# Fitting a minibinder to a colicin D immunity domain

The binder covers a mostly helical patch where hydrophobic side chains lie among acidic and basic ones. That surface belongs to our target, a Colicin D immunity protein domain-containing protein from Pseudomonadota.

Target sequence: MMFNQEVRKRVTDLHIFLHKAERYLPECDDGDAFVTMVFDHFETKPQFLSNEECEEILLELWKAYKEGRLD

The starting minibinder, 92 residues long: SNISGLKFSPMKFAIMLYAKHIIRELKAGRISAEELREIVRNLIELLREQVPPEFARPVVKAYRRGDSEDALYRIYYLLKRIKEEAAEAANQ

All structures here are computed, and every effect on binding is a judgment drawn from a model's assessment of the predicted interface, with nothing measured. Mutations are always in the binder. Each variant is built on and compared with the incumbent, the best design so far.

## Helix 1 and its neighbours

Q: How does the starting design respond to A14→M/R24→Y/N42→V?

A: The variant ranks far worse and is set aside. In helix 1, methionine reaches past alanine's partners, target L14 and H15, to L18, while tyrosine gives up arginine's salt bridges to target E53 and E56. Valine in helix 2 still meets target N4 and V7, but binder M11, L43 and L46 all lose contacts. Crowding at 14 may combine with the lost charge pairing.

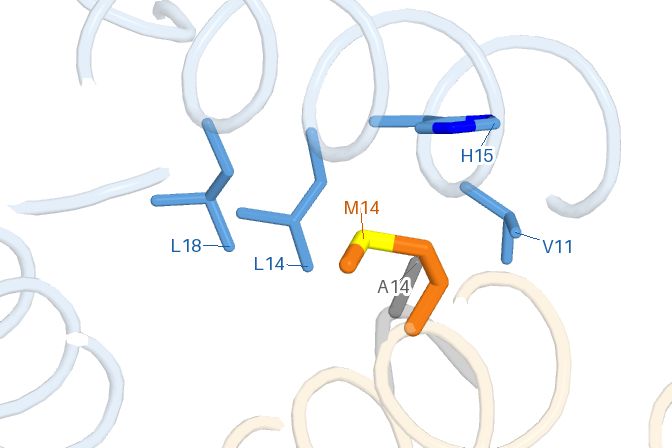
A14→M near target V11, L14, H15 and L18, with the old side chain gray, the new one orange and target residues blue. Throughout, dashed lines are the polar contacts of just the one model drawn; the text follows the consensus of the predictions, so the two can differ.

Q: What happens with L17→N/H21→M, both in helix 1?

A: It underperforms in silico, so the starting design stays. Asparagine retains target I57 but loses L18. Methionine keeps target F48 while dropping L49 and histidine's hydrogen bond to E53. Thinner coverage of this hydrophobic stretch is a plausible cause.

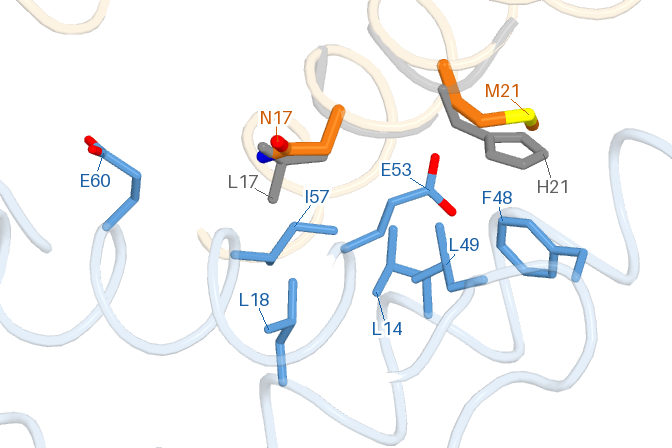
L17→N and H21→M with target L14, L18, F48, L49, E53, I57 and E60.

Q: Where does M11→R/N42→G/K83→S land?

A: It ranks better and becomes the incumbent. Arginine keeps methionine's contact with target H15 and hydrogen-bonds to T12, although it approaches the positive R8. Glycine only grazes target N4 and V7, where asparagine rested. In helix 4, serine replaces a lysine that sat beside the like-charged target R69, and hydrogen-bonds to that arginine. Relieving repulsion may help, but no mutation can claim the gain alone.

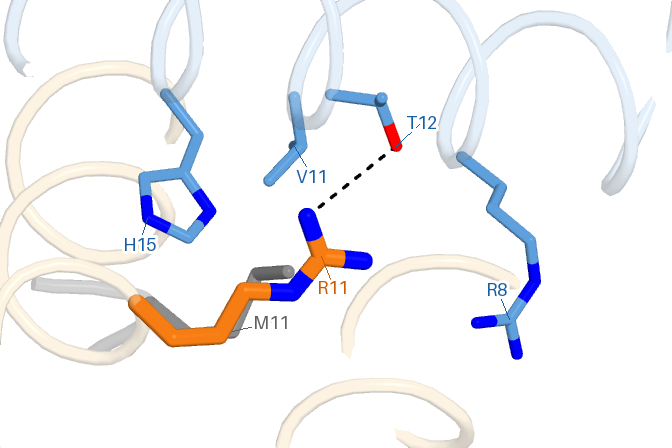
M11→R beside target R8, V11, T12 and H15.

Q: And if this design receives H21→V/G42→L/S83→Y?

A: The ranking falls far lower, and the incumbent holds. Valine has no stable partner where histidine met target F48, L49 and E53. Leucine restores packing on target N4 and V7, and tyrosine lies against R69 with a backbone hydrogen bond. Yet binder R24, L46 and A90 lose contacts with target E56, R8 and G68, respectively. The added bulk may unsettle how the helices sit.

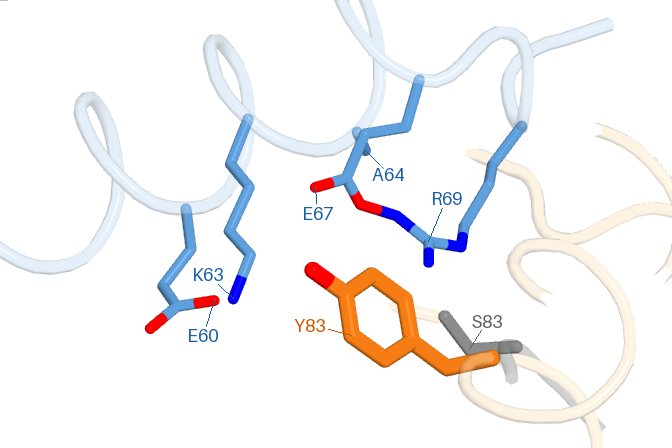
S83→Y among target E60, K63, A64, E67 and R69.

Q: What does F8→V/Y18→H/E45→L do?

A: It underperforms badly in silico and is dropped. Loop position 8 skims the target's tail with either side chain, and leucine at 45 settles on target N4, which glutamate only brushed. Tyrosine 18 spans target V7, R10, V11 and F48, whereas histidine loses V7. A smaller, more polar ring may fill that largely hydrophobic site poorly.

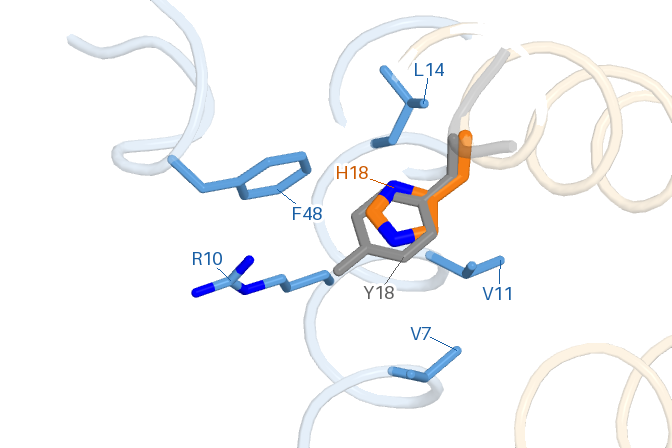
Y18→H with target V7, R10, V11, L14 and F48.

## The surface around target H15

Q: How does P10→L/A14→S fare, early in helix 1?

A: This pair outperforms the incumbent in silico and replaces it. Proline hardly reached target H15 and E22, while leucine lies across H15, L18 and H19. Serine stays small and keeps alanine's contact with target H15. Binder F8 and A86 also gain target R69. Leucine's wider hydrophobic coverage is an appealing explanation, though it is not tested alone.

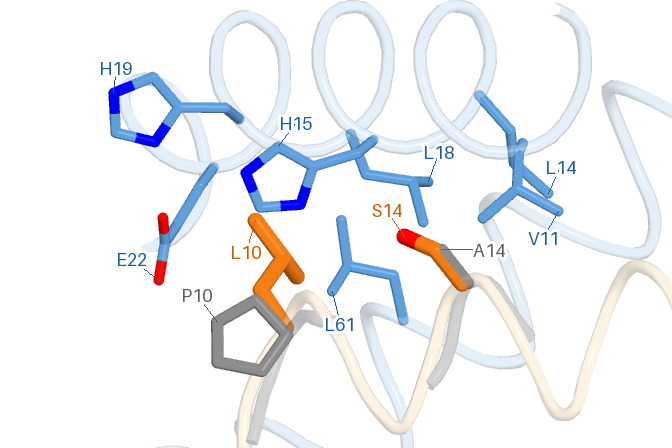
P10→L and A14→S with target V11, L14, H15, L18, H19, E22 and L61.

Q: What follows from S14→L/A86→N/A87→K?

A: The design ranks far lower, and nothing is kept. In helix 4, asparagine loses alanine's contact with target R69, while lysine keeps R69 and adds a salt bridge to E67. Leucine 14 extends from target H15 to L14 and L18, but binder L10 loses target L18 and H19, and binder R11 loses target H15. The larger residue seems to displace its neighbours.

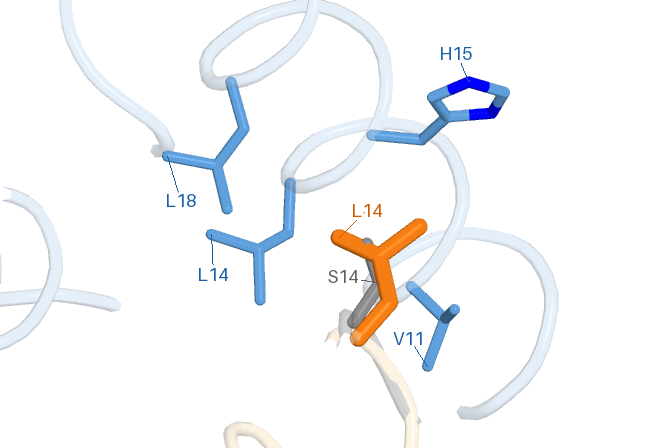
S14→L facing target V11, L14, H15 and L18.

Q: How does that mutation do in other company, as F8→L/S14→L/E45→R?

A: Again far worse than the incumbent, which stays. Leucine 8 keeps target R69 and adds L70 and a backbone hydrogen bond to D71. Position 45 remains peripheral. Leucine 14 makes the same contacts as before, and binder L10 and R11 suffer the same losses. Together with the methionine variant, this suggests little room at 14.

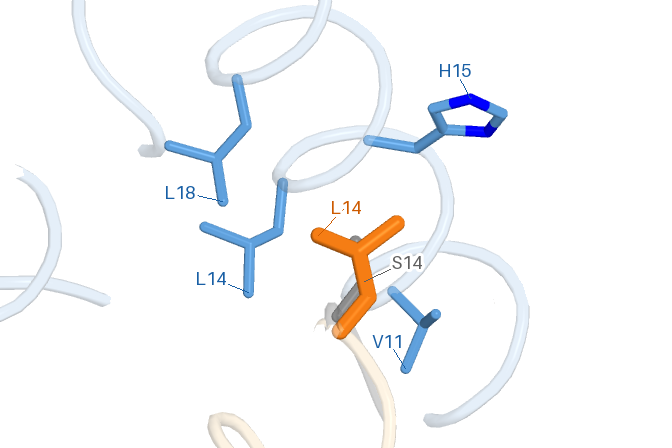
S14→L with target V11, L14, H15 and L18.

## Across the helical face

Q: What is the effect of R11→K/H21→E/S83→A?

A: It ranks worse and is not retained. Lysine meets target H15 just as arginine does. Glutamate abandons target F48 and L49 and puts a negative charge near E53, histidine's former hydrogen-bond partner. Alanine lacks serine's hydroxyl and loses the bond to target R69. Either the repulsion or the missing contacts could be responsible.

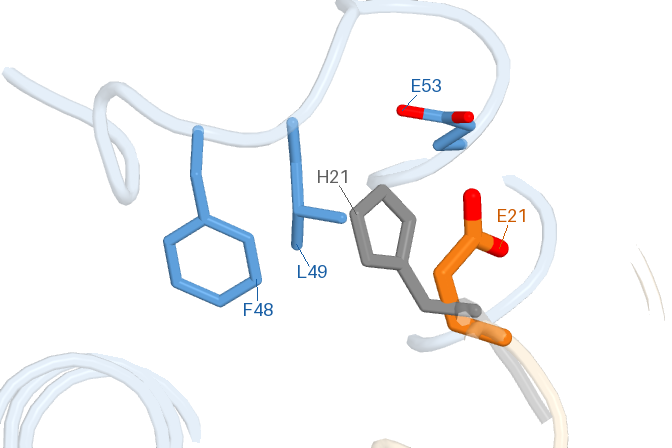
H21→E near target F48, L49 and E53.

Q: Turning to helices 2 and 4, what about G42→D/L46→Q/A90→W?

A: This one also underperforms in silico, leaving the incumbent in place. Aspartate presses on target N4 and V7, which glycine scarcely touched. Glutamine keeps target R8 and V11, tryptophan keeps G68, and binder F8 loses target R69. The contacts explain little, though polar groups against the target's valines may be costly.

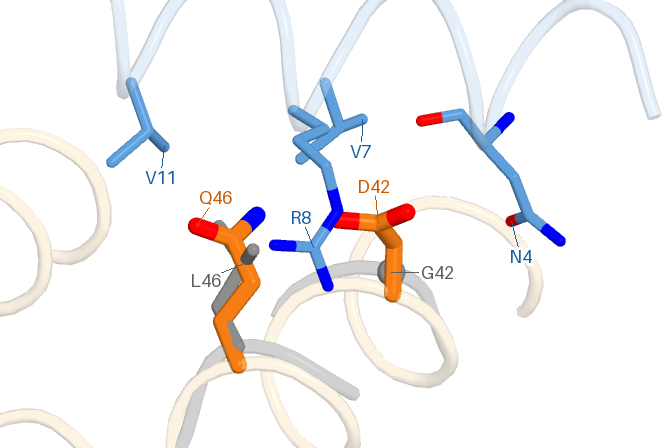
G42→D and L46→Q with target N4, V7, R8 and V11.

Q: How does L10→K/L17→H/E45→R compare?

A: It ranks about level, so the incumbent remains. Lysine trades leucine's packing on target L18 and H19 for a salt bridge to E22. Histidine keeps target I57 and adds E60, while arginine brings a like charge near R8. Binder K7 also pairs with target D71. Gains and losses may cancel.

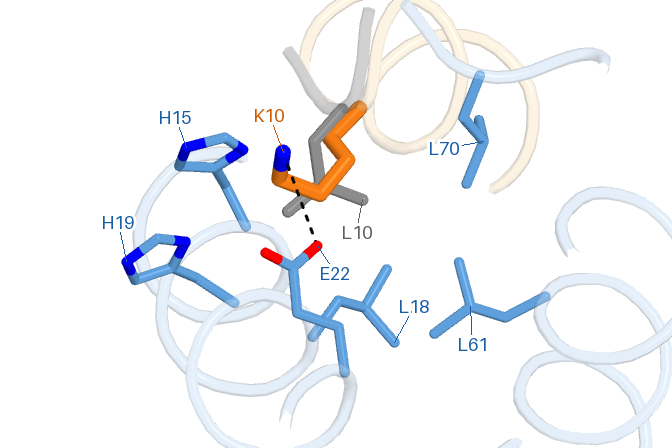
L10→K with target H15, L18, H19, E22, L61 and L70.

Q: What comes of F13→L/K20→R/R81→E?

A: The variant ranks higher and takes over as incumbent. Phenylalanine lay on target E60, L61 and A64, whereas leucine sits against L18 and L61, a good hydrophobic match. Arginine forms a salt bridge with target E60, which lysine by now hardly reached. Position 81 has no lasting target contact either way. Binder K7 and F8 gain target D71 and L70, although binder R24 loses its bridge to target E53. Better packing and charge pairing may both contribute.

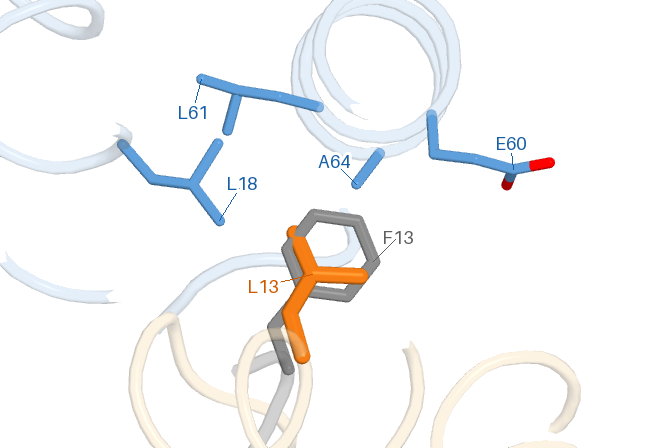
F13→L among target L18, E60, L61 and A64.

## Around target F48 and F3

Q: What does the incumbent make of H21→F/E84→D?

A: The ranking is essentially unchanged, and neither mutation is adopted. Phenylalanine covers target F48 and L49 without histidine's hydrogen bond to E53. Aspartate in helix 4 forms a salt bridge with target R69, which glutamate only skirted. The hydrogen bond may be dispensable, or the new bridge may compensate.

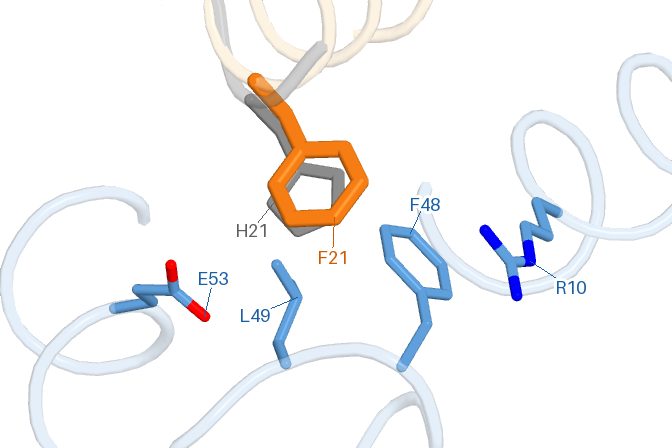
H21→F with target R10, F48, L49 and E53.

Q: And H21→N/E35→V?

A: Another near tie, with the incumbent retained. Asparagine makes the opposite trade, keeping the bond to target E53 and losing F48 and L49. Valine in helix 2 rests on target F3, as glutamate did. Position 21 apparently need not supply both packing and a hydrogen bond.

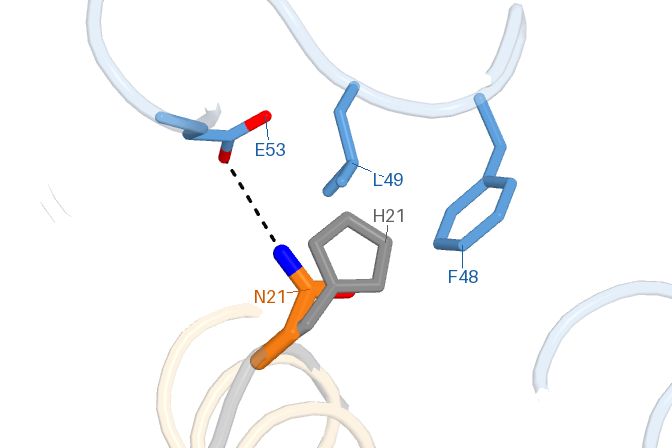
H21→N beside target F48, L49 and E53.

Q: Where does R20→Q/H21→L/E35→Y rank?

A: About the same, so the incumbent carries on. Glutamine loses the salt bridge to target E60, leucine touches only E53, and tyrosine keeps F3. The contacts do not explain why these losses cost so little, which cautions against giving R20 sole credit for the earlier gain.

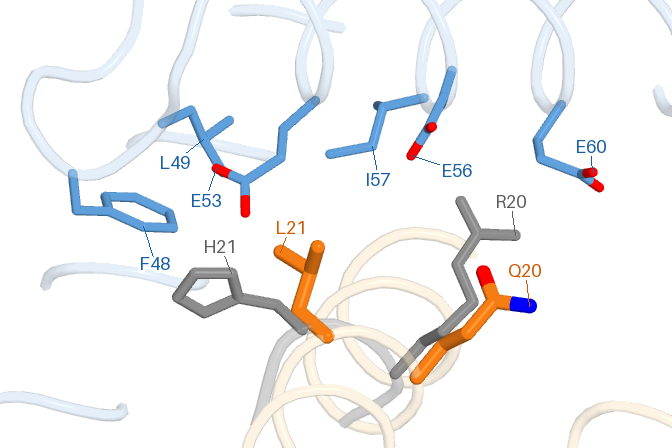
R20→Q and H21→L with target F48, L49, E53, E56, I57 and E60.

## Positions along helices 1, 2 and 4

Q: What happens with L10→H/L46→F?

A: It ranks far worse and is discarded. Histidine leaves target H15, L18 and H19, hydrogen-bonding to E22 and touching L70. Phenylalanine keeps leucine's partners, target R8 and V11, with more bulk. Lysine at 10 was tolerated while still touching target H15, so losing that contact may matter, as may crowding at 46.

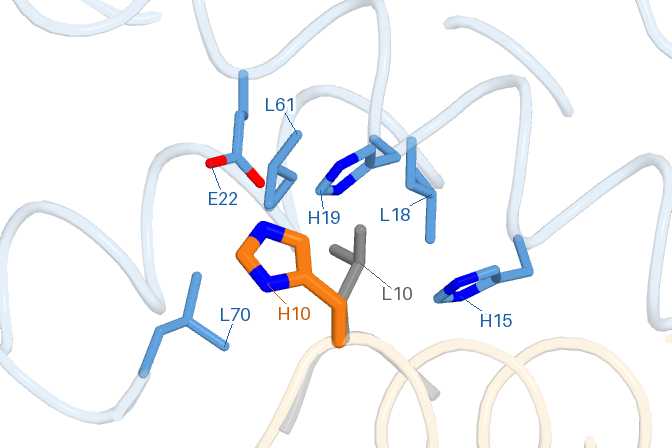
L10→H with target H15, L18, H19, E22, L61 and L70.

Q: How does E38→Q/I39→K/A87→R perform?

A: It roughly matches the incumbent in silico and does not replace it. Glutamine keeps target F3. Lysine keeps isoleucine's contact with target V7 and adds F3 and a salt bridge to E6, but nears the positive R10. Arginine adds target E67 while placing its charge beside R69. Attraction and repulsion plausibly balance.

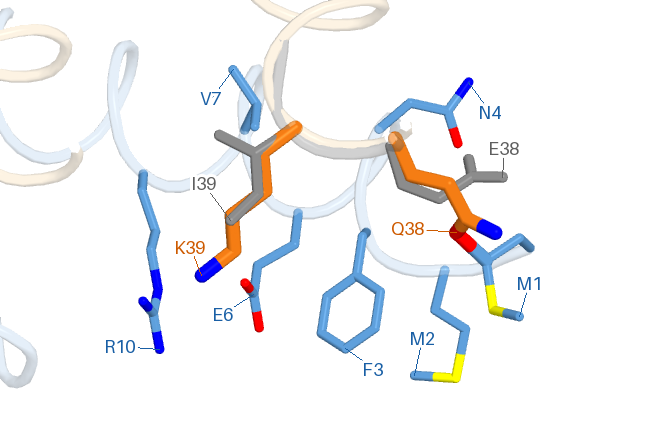
E38→Q and I39→K with target M1, M2, F3, N4, E6, V7 and R10.

## What this target wants

The best design carries P10→L/M11→R/F13→L/A14→S/K20→R/N42→G/R81→E/K83→S. It ranks far better than the start, with a confidently predicted interface.

Final sequence: SNISGLKFSLRKLSIMLYARHIIRELKAGRISAEELREIVRGLIELLREQVPPEFARPVVKAYRRGDSEDALYRIYYLLKEISEEAAEAANQ

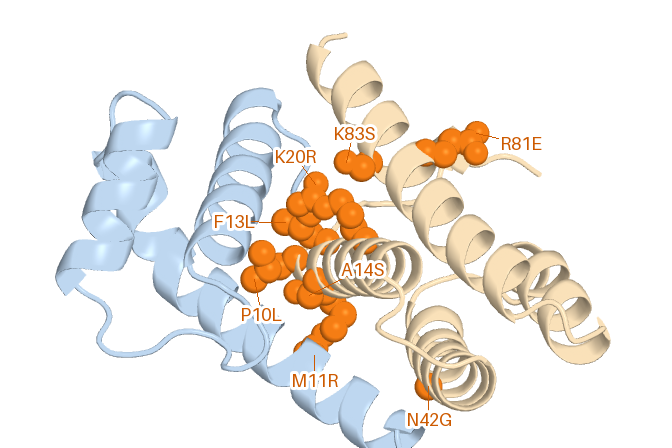
The final complex, with the target pale blue, the binder pale orange and side chains that differ from the start as orange spheres.

Because mutations came in groups, advice on any single position is an inference. The predictions favor a helix 1 that lays binder L10, L13 and L17 over target H15, L18, L61 and I57, with the large aromatic Y18 against target V7, R10, V11 and F48. They favor a small residue at binder 14, glycine at 42 and leucine at 46.

Around that core, they favor binder arginines at 20 and 24 facing target E60 and E56, though the former appears replaceable, and a small hydrogen-bonding serine at 83 beside target R69. Binder K7 and F8 hold the target's tail. Binder 21 tolerates histidine, phenylalanine, asparagine or leucine, and 35 is also permissive.

The predictions disfavor bulk at binder 14, 42 and 83, histidine at 10 or 18, and an acid at 21 next to target E53. Above all, they favor side chains that add contact without costing their neighbours theirs.